The binder covers a patch of strands on its target, a bacterial MbtH domain protein, along with neighboring loops and a helix near the N terminus. It is a nanobody, and it meets this surface through its CDR2 and CDR3 loops. Every effect on binding described here, like every structure, comes from computation rather than experiment.

Target sequence: MDELVQRLSEGKHPVEVGLRPEKTVTAFKESIDRGYVYIKFTQTRGGTELGVQLDEKACNFQTTNFEQATGTAHIEGDLTLNYVKVRCIADINLPTLTGEGNLEPVTEVTVA

Starting nanobody: QVQLVESGGGVVQPGRSLRLSCAASGFTSSIASMGWYRQAPGKQRELVASIFKRGGYTNYADSVKGRFTISRDNSKNTMYLQMNSLKPEDTAVYYCATSDSDAVSDEVPYHWGQGTQVTVSS

The predicted pose of the binder on its target:
Amino acid sequence: MDELVQRLSEGKHPVEVGLRPEKTVTAFKESIDRGYVYIKFTQTRGGTELGVQLDEKACNFQTTNFEQATGTAHIEGDLTLNYVKVRCIADINLPTLTGEGNLEPVTEVTVA
Amino acid sequence: QVQLVESGGGVVQPGRSLRLSCAASGFTSSIASMGWYRQAPGKQRELVASIFKRGGYTNYADSVKGRFTISRDNSKNTMYLQMNSLKPEDTAVYYCATSDSDAVSDEVPYHWGQGTQVTVSS
Repeated sequence: MDELVQRLSEGKHPVEVGLRPEKTVTAFKESIDRGYVYIKFTQTRGGTELGVQLDEKACNFQTTNFEQATGTAHIEGDLTLNYVKVRCIADINLPTLTGEGNLEPVTEVTVA
Repeated sequence: QVQLVESGGGVVQPGRSLRLSCAASGFTSSIASMGWYRQAPGKQRELVASIFKRGGYTNYADSVKGRFTISRDNSKNTMYLQMNSLKPEDTAVYYCATSDSDAVSDEVPYHWGQGTQVTVSS
């Protein structure tokens, strides 16, 4: 398995939301509404910014207040990293737009 | 086979503009991310600008923000870098890079072009 995928799949890693030009809760909410967010794993050299296709049914916003910028957003979604299909799982603190996340490799049944 | 062909480099005076192009061919799947990197003599290669296919999200190095604009034409599988207000510090070989990963990282494998020289001199 790819070394970067394996490393980011072991344990929890610091992450931040990837937004430009400004990292705002409003921009984060707009990304969530579009179904696609950018999550940066900050402990790799230069950072690793991932484009994540959200799985809305797996996300949890029960403790999230986008208007007051409080609470935590739980996000889950899919992407391909170094030819490995992975799931990105992250909890993002709204006041800071930072949090913790990890990858999980997705095992697919091979169709002959 | 993935092939990347850069063009548009040259020698220009400070304050002028250049537009770089990167034509990509030989891909069997959609390109997930594309970018421009540059390497000045004696320096490490650095990200200048990148663009994700999905969502159109762009990133820029702080040193070029506001002056450079990355774009792509999906119908031609071509990426562009518009470089305005060029400075001597922008002198470098500029490389086009593409990846099948939904990622921008120094630890992600890219397909690289051979590079095009940009020289900004007074």

Residues are numbered sequentially along each chain, not by an antibody scheme. Each step makes an edit to the parent sequence, meaning the best nanobody so far.

In the binder's CDR2, R54 rests against target Y36 and hydrogen-bonds to target Q53, with a backbone hydrogen bond to target Y38. Does R54I strengthen, weaken or preserve binding?

It preserves binding, by this estimate, and the parent sequence stays. Isoleucine keeps the Y36 contact and the backbone bond but loses Q53, while binder D100 gains a hydrogen bond to target Y83. The Q53 bond may be dispensable, or the new bond may offset its loss.

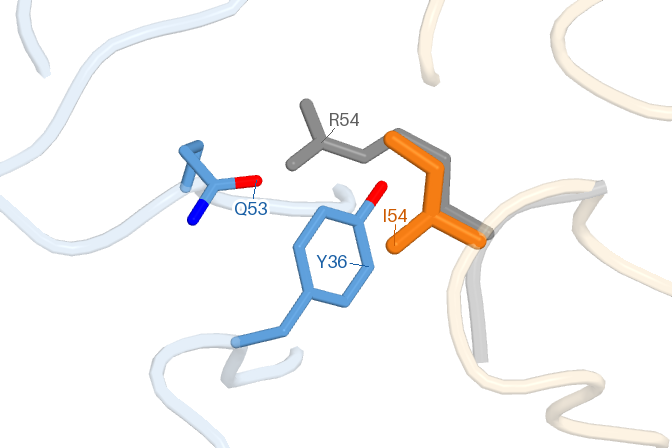
R54I beside target Y36 and Q53, with the old side chain gray, the new one orange and target residues blue. Here and below, any dashes link polar atoms that lie close in one sampled model; the text goes by what most predictions agree on, which may be fewer bonds.

In CDR3, D100 lies against target Y83. Would D100E be worth keeping?

Yes, predicted binding improves, and the edit enters the parent sequence. Glutamate keeps the contact with Y83 and adds a hydrogen bond to it. The charge is unchanged, so the extra methylene probably helps by bringing the carboxylate within easier reach of the tyrosine.

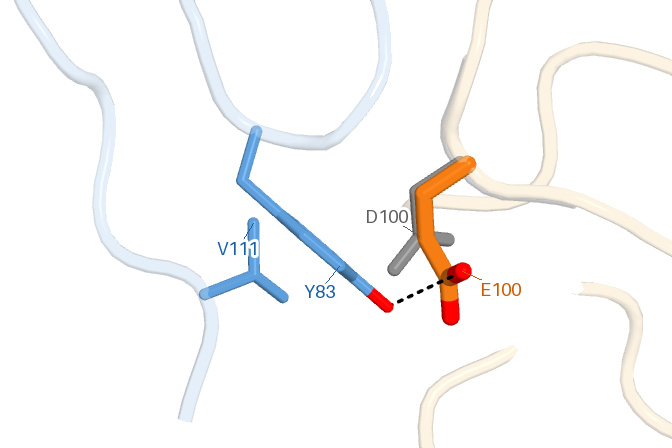
D100E with target Y83 and V111.

Y57 in CDR2 lies across target G18, L19, R20, Y38 and E49, hydrogen-bonding to E49. Is Y57R likely to improve, impair or maintain binding?

It likely impairs binding, so tyrosine stays. Arginine touches the same residues and forms a salt bridge with E49, but it also brings positive charge close to R20. That repulsion, perhaps with the loss of a flat ring, seems to outweigh the salt bridge.

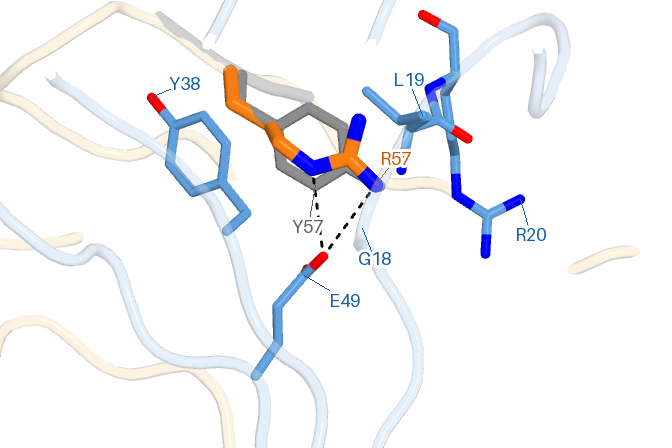
Y57R among target G18, L19, R20, Y38 and E49.

Binder R54 leans on target Y36 and Q53, with a hydrogen bond to Q53 and a backbone bond to target Y38. Would ordering R54K give you a better binder?

No, the prediction is an equivalent binder, and arginine stays. Lysine holds on to Y36 and Y38 and lets go of Q53, which suggests that Q53 contributes little.

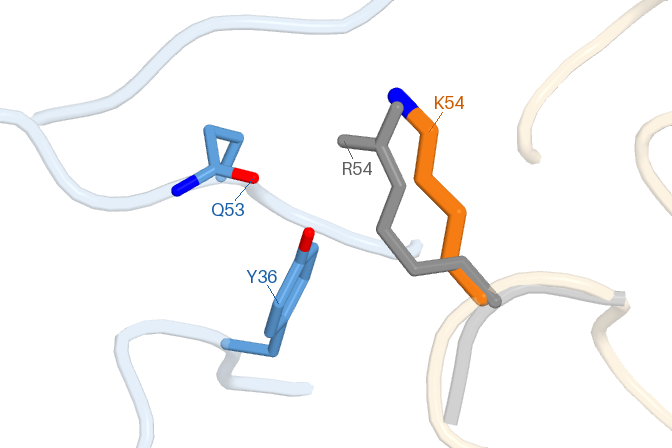
R54K with target Y36 and Q53.

R54G removes the binder side chain that meets target Y36 and Q53. Is it an upgrade or a downgrade?

It is a predicted downgrade and is dropped. Glycine makes no lasting contact, losing even the backbone bond to target Y38. A side chain here probably both covers Y36 and steadies the loop, which glycine leaves more flexible.

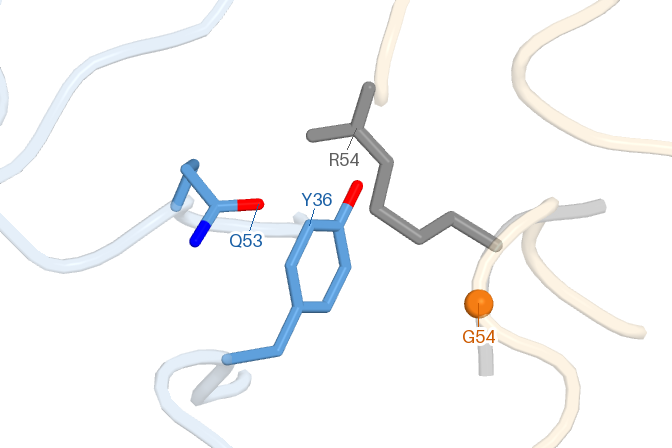
R54G with target Y36 and Q53.

V104 in CDR3 shares a backbone-to-backbone hydrogen bond with target E49. Does V104I give the target a stronger partner?

No, an equivalent one in the model, so valine stays. The backbone bond persists. Both side chains are hydrophobic and beta-branched, a shape that suits an extended backbone, and this may make them interchangeable.

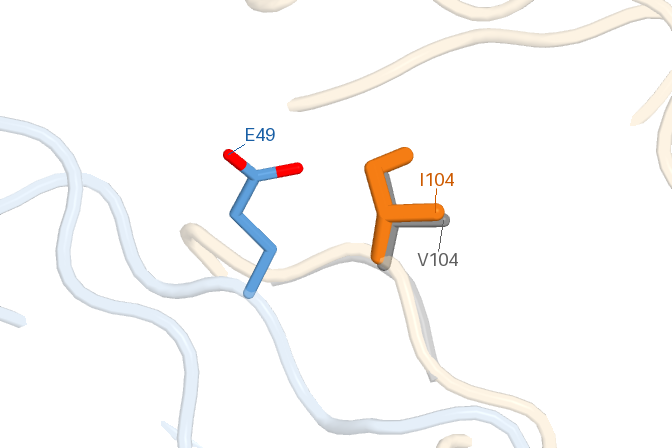
V104I with target E49.

Binder E100 touches target Y83 and hydrogen-bonds to it. What is your estimate for E100L: stronger, weaker or unchanged binding?

Weaker, by this estimate, and glutamate remains. Leucine loses Y83 and only grazes target T80 and V111. Its side chain cannot hydrogen-bond, which supports the idea that this position needs a polar tip as well as reach.

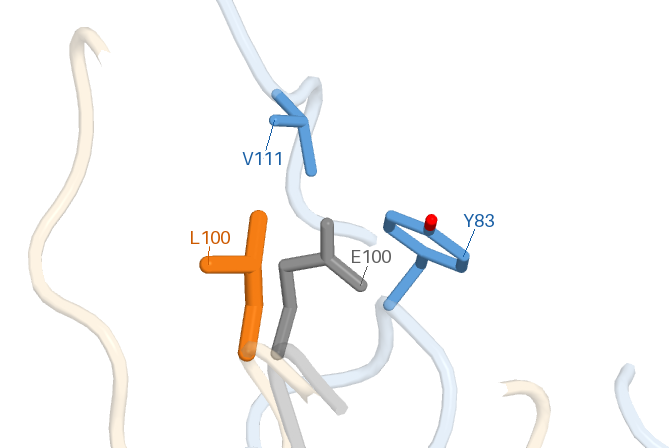
E100L with target Y83 and V111.

F27 in CDR1 has no persistent contact with the target. If F27I were adopted, would it be worth keeping?

Not especially; computed binding barely changes, and the edit is left out. Isoleucine does not engage the target either, so the position appears to lie outside the working interface.

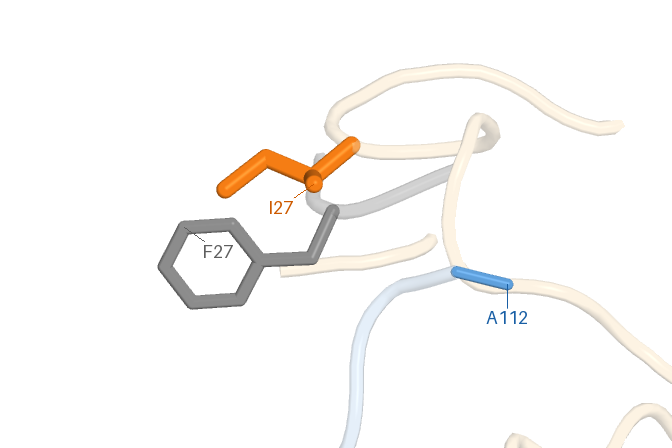
F27I with target A112.

Binder V104 pairs its backbone with that of target E49. Would you expect V104N to improve, impair or maintain binding?

It is predicted to impair binding severely and is rejected. The variant cannot be placed reliably on the target, so there are no new contacts to read. Since isoleucine is tolerated, the likely need is for a hydrophobic, beta-branched side chain, even though the hydrogen bond itself uses only backbone atoms.

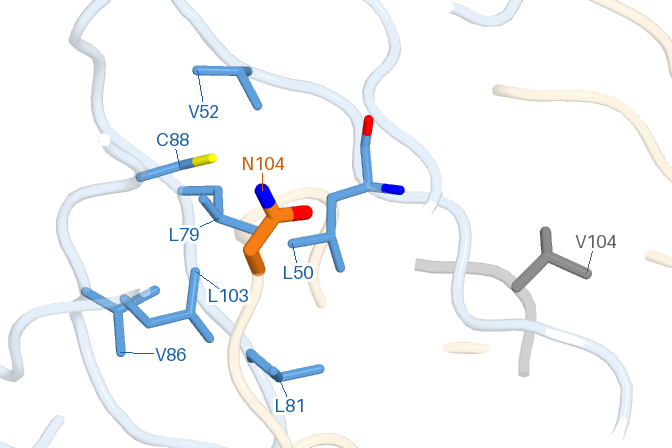
V104N laid onto the parent's pose, with target L50, V52, L79, L81, V86, C88 and L103.

The ring of binder Y57 spans target G18, L19, R20, Y38 and E49. Would ordering Y57H get you a better binder?

No, the modelled binder is equivalent, and tyrosine is retained. Histidine still lies against G18, L19 and Y38 and hydrogen-bonds to E49, though it no longer packs against R20 or E49. A mostly neutral ring with a polar group seems sufficient, which would also explain why arginine fares worse.

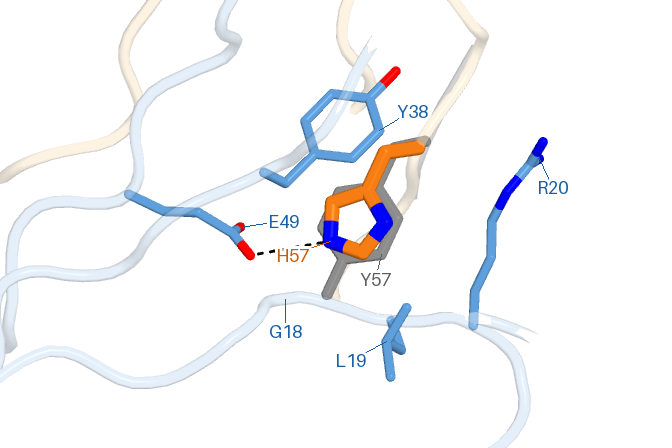
Y57H among target G18, L19, R20, Y38 and E49.

In the parent sequence, N59 of CDR2 only brushes target E49. Is N59D an upgrade or a downgrade?

Neither; it is a predicted sideways move and is not taken up. Aspartate puts a negative charge near E49 at no evident cost, perhaps because the contact is loose enough for water to screen it.

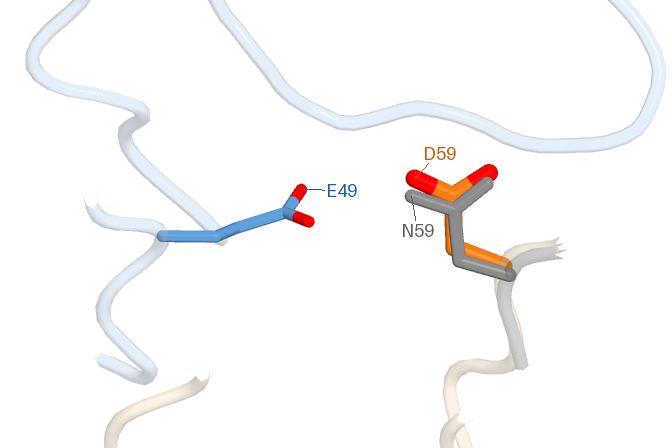
N59D with target E49.

D102 in CDR3 makes backbone-to-backbone hydrogen bonds with target G51 and T80, sits against target L79, and bonds through its side chain to the T80 backbone. Does D102L offer the target a stronger partner?

No, a far weaker one by prediction, and aspartate stays. No dependable bound arrangement emerges. Leucine cannot make the side-chain bond to T80, which may help hold the loop in register between the target's strands.

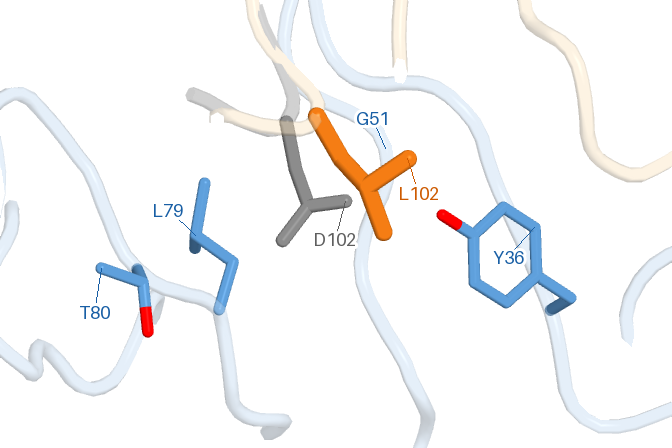
D102L with target Y36, G51, L79 and T80.

V108 in CDR3 makes only light contact with target L4, L81 and N82. Does V108N strengthen, weaken or preserve binding?

It weakens binding greatly, by this estimate, and is discarded. Asparagine still skims L81 and N82 but leaves L4. Elsewhere, binder F52 loses contact with target G51, and binder E107 loses its backbone bond to N82. A small hydrophobic group near the two leucines may seat the loop, despite touching them so lightly.

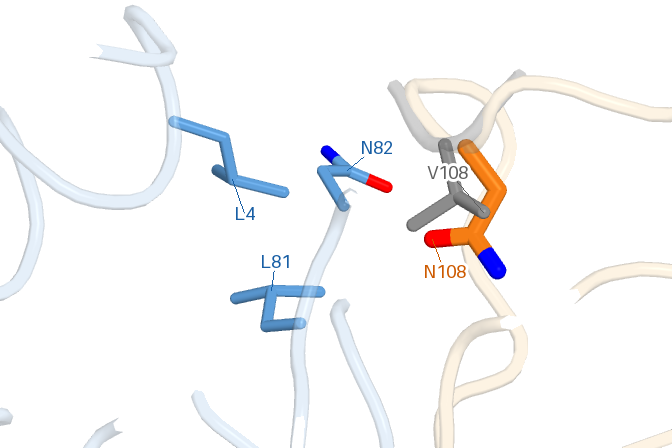
V108N with target L4, L81 and N82.

V108D replaces the same valine, at the fringe of target L4, L81 and N82. Would it be worth keeping?

No, predicted binding declines sharply. Aspartate contacts L4 and makes backbone and side-chain hydrogen bonds to N82, but it approaches the negative charge of target D2, and the same binder F52 and E107 contacts disappear. Repulsion and the cost of stripping water from a carboxylate plausibly exceed what the new bonds return.

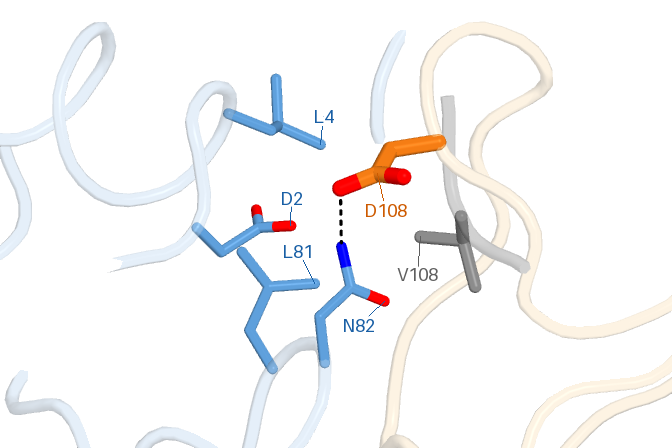
V108D with target D2, L4, L81 and N82.

A103 in CDR3 sits just within reach of target E49, L50 and L81. Is A103E likely to improve, impair or maintain binding?

It likely impairs binding severely, so alanine stays. The model finds no convincing placement for the variant. Both neighbors in the loop bond to the target's backbone, probably leaving little room for a long, charged side chain near the leucines and acidic E49.

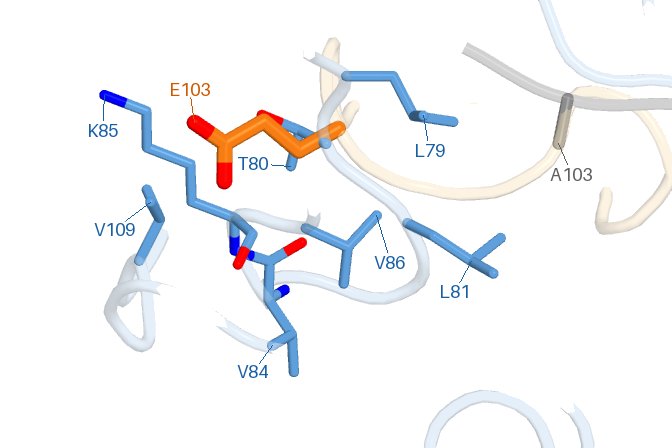
A103E laid onto the parent's pose, with target L79, T80, L81, V84, K85, V86 and V109.

Binder R54 engages target Y36, Y38 and Q53. Would an order for R54Y bring you a better binder?

No, the prediction is a worse binder, and the edit is set aside. Tyrosine keeps the Y36 contact and the Y38 backbone bond, just as isoleucine and lysine do, so the contacts do not explain the decline. A bulky, rigid ring may simply fit less well.

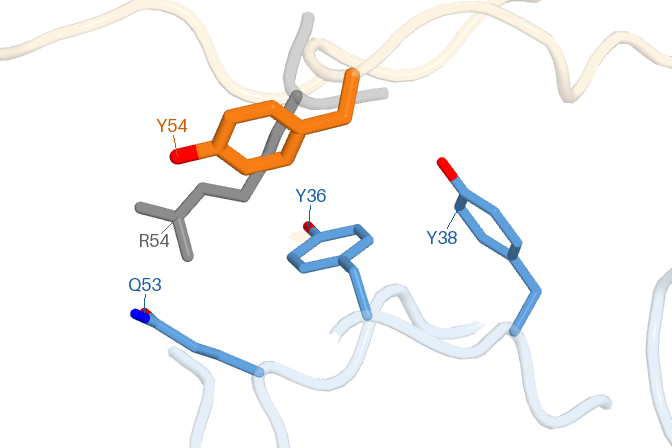
R54Y with target Y36, Y38 and Q53.

V108H puts a ring where the binder's valine grazes target L4, L81 and N82. Is this an upgrade or a downgrade?

It is a large computed downgrade, and valine remains. Histidine settles against L4 and binder D102 gains contact with target G51. However, binder F52 loses G51, binder S101 loses a hydrogen bond to N82, and D102 loses its side-chain bond to target T80. The larger, more polar residue seems to shift the loop.

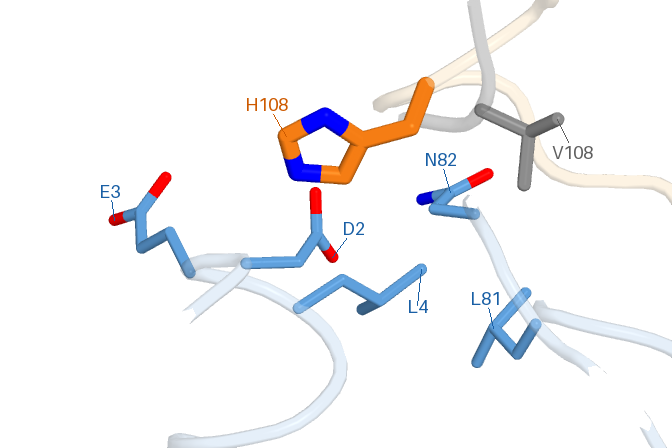
V108H with target D2, E3, L4, L81 and N82.

P109 in CDR3 only skims target N82 and Y83. Does P109Y give the target a stronger partner than the parent sequence?

Yes, a stronger one by prediction, and the edit is carried forward. Tyrosine lies against N82 and Y83, hydrogen-bonds to target D2 and makes a backbone bond to N82. The ring's reach and the release of proline's backbone constraints may both help. Binder D102 gains contact with target G51, while binder F52 loses it and binder S101 loses a bond to N82, so those two losses alone are unlikely to explain the results at position 108.

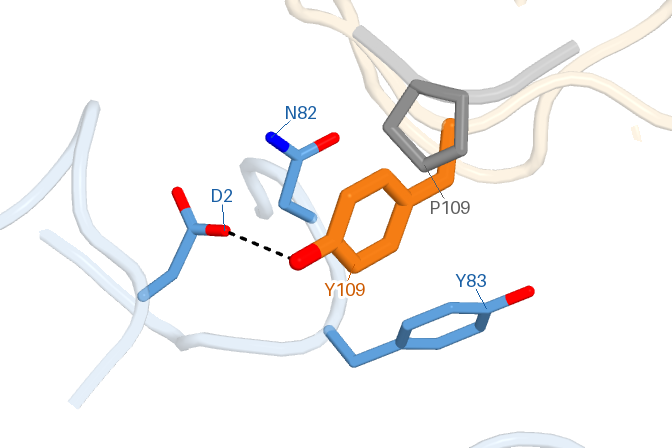
P109Y with target D2, N82 and Y83.

In this parent sequence, V108 lightly touches target L81 and N82. Would you estimate that V108Y strengthens, weakens or preserves binding?

It weakens binding greatly, by this estimate, and is not kept. The variant has no trustworthy bound position. Tyrosine is probably too large, consistent with a site suited to a compact, nonpolar residue.

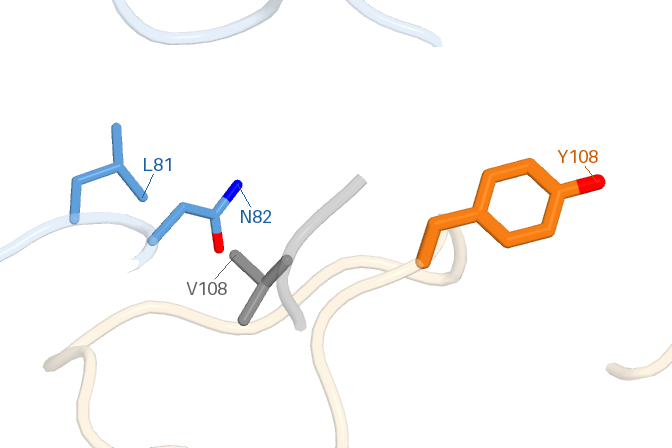
V108Y laid onto the parent's pose, with target L81 and N82.

The best design carries D100E and P109Y. It is predicted to bind far better than the starting nanobody, and its interface is modelled with confidence.

Final sequence: QVQLVESGGGVVQPGRSLRLSCAASGFTSSIASMGWYRQAPGKQRELVASIFKRGGYTNYADSVKGRFTISRDNSKNTMYLQMNSLKPEDTAVYYCATSESDAVSDEVYYHWGQGTQVTVSS

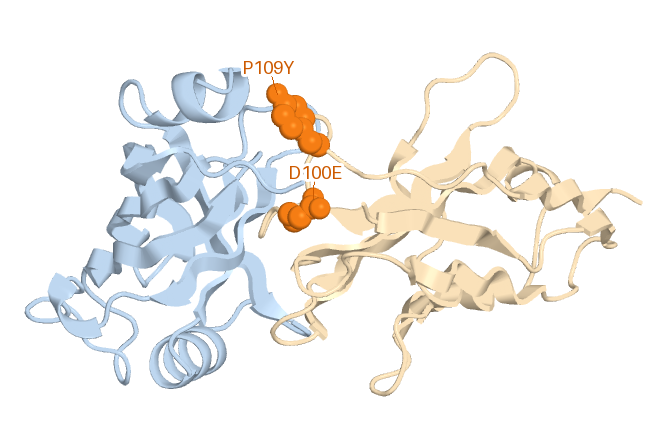
The final complex, with the target pale blue, the binder pale orange and the side chains changed by D100E and P109Y as orange spheres.

Against this target, the predictions favor a CDR3 whose backbone pairs with target E49, G51 and T80. They favor aspartate at binder position 102, small alanine at 103, valine or isoleucine at 104 and compact, hydrophobic valine at 108. The gains come around target N82 and Y83, from a glutamate long enough to hydrogen-bond at binder position 100 and a tyrosine at 109. Binder D106 and E107 form modelled salt bridges with target R45 and R7, though no step tests them. In CDR2, the predictions favor a hydrogen-bonding ring at 57 and a side chain with an aliphatic stretch at 54 to cover target Y36.

The binder changes they disfavor are glycine or tyrosine at 54, arginine at 57, and leucine in place of the acid at 100. The largest predicted losses come from leucine at 102 and from polar, charged or bulky aromatic replacements for the small hydrophobic residues at 103, 104 and 108, however slight their side-chain contacts appear.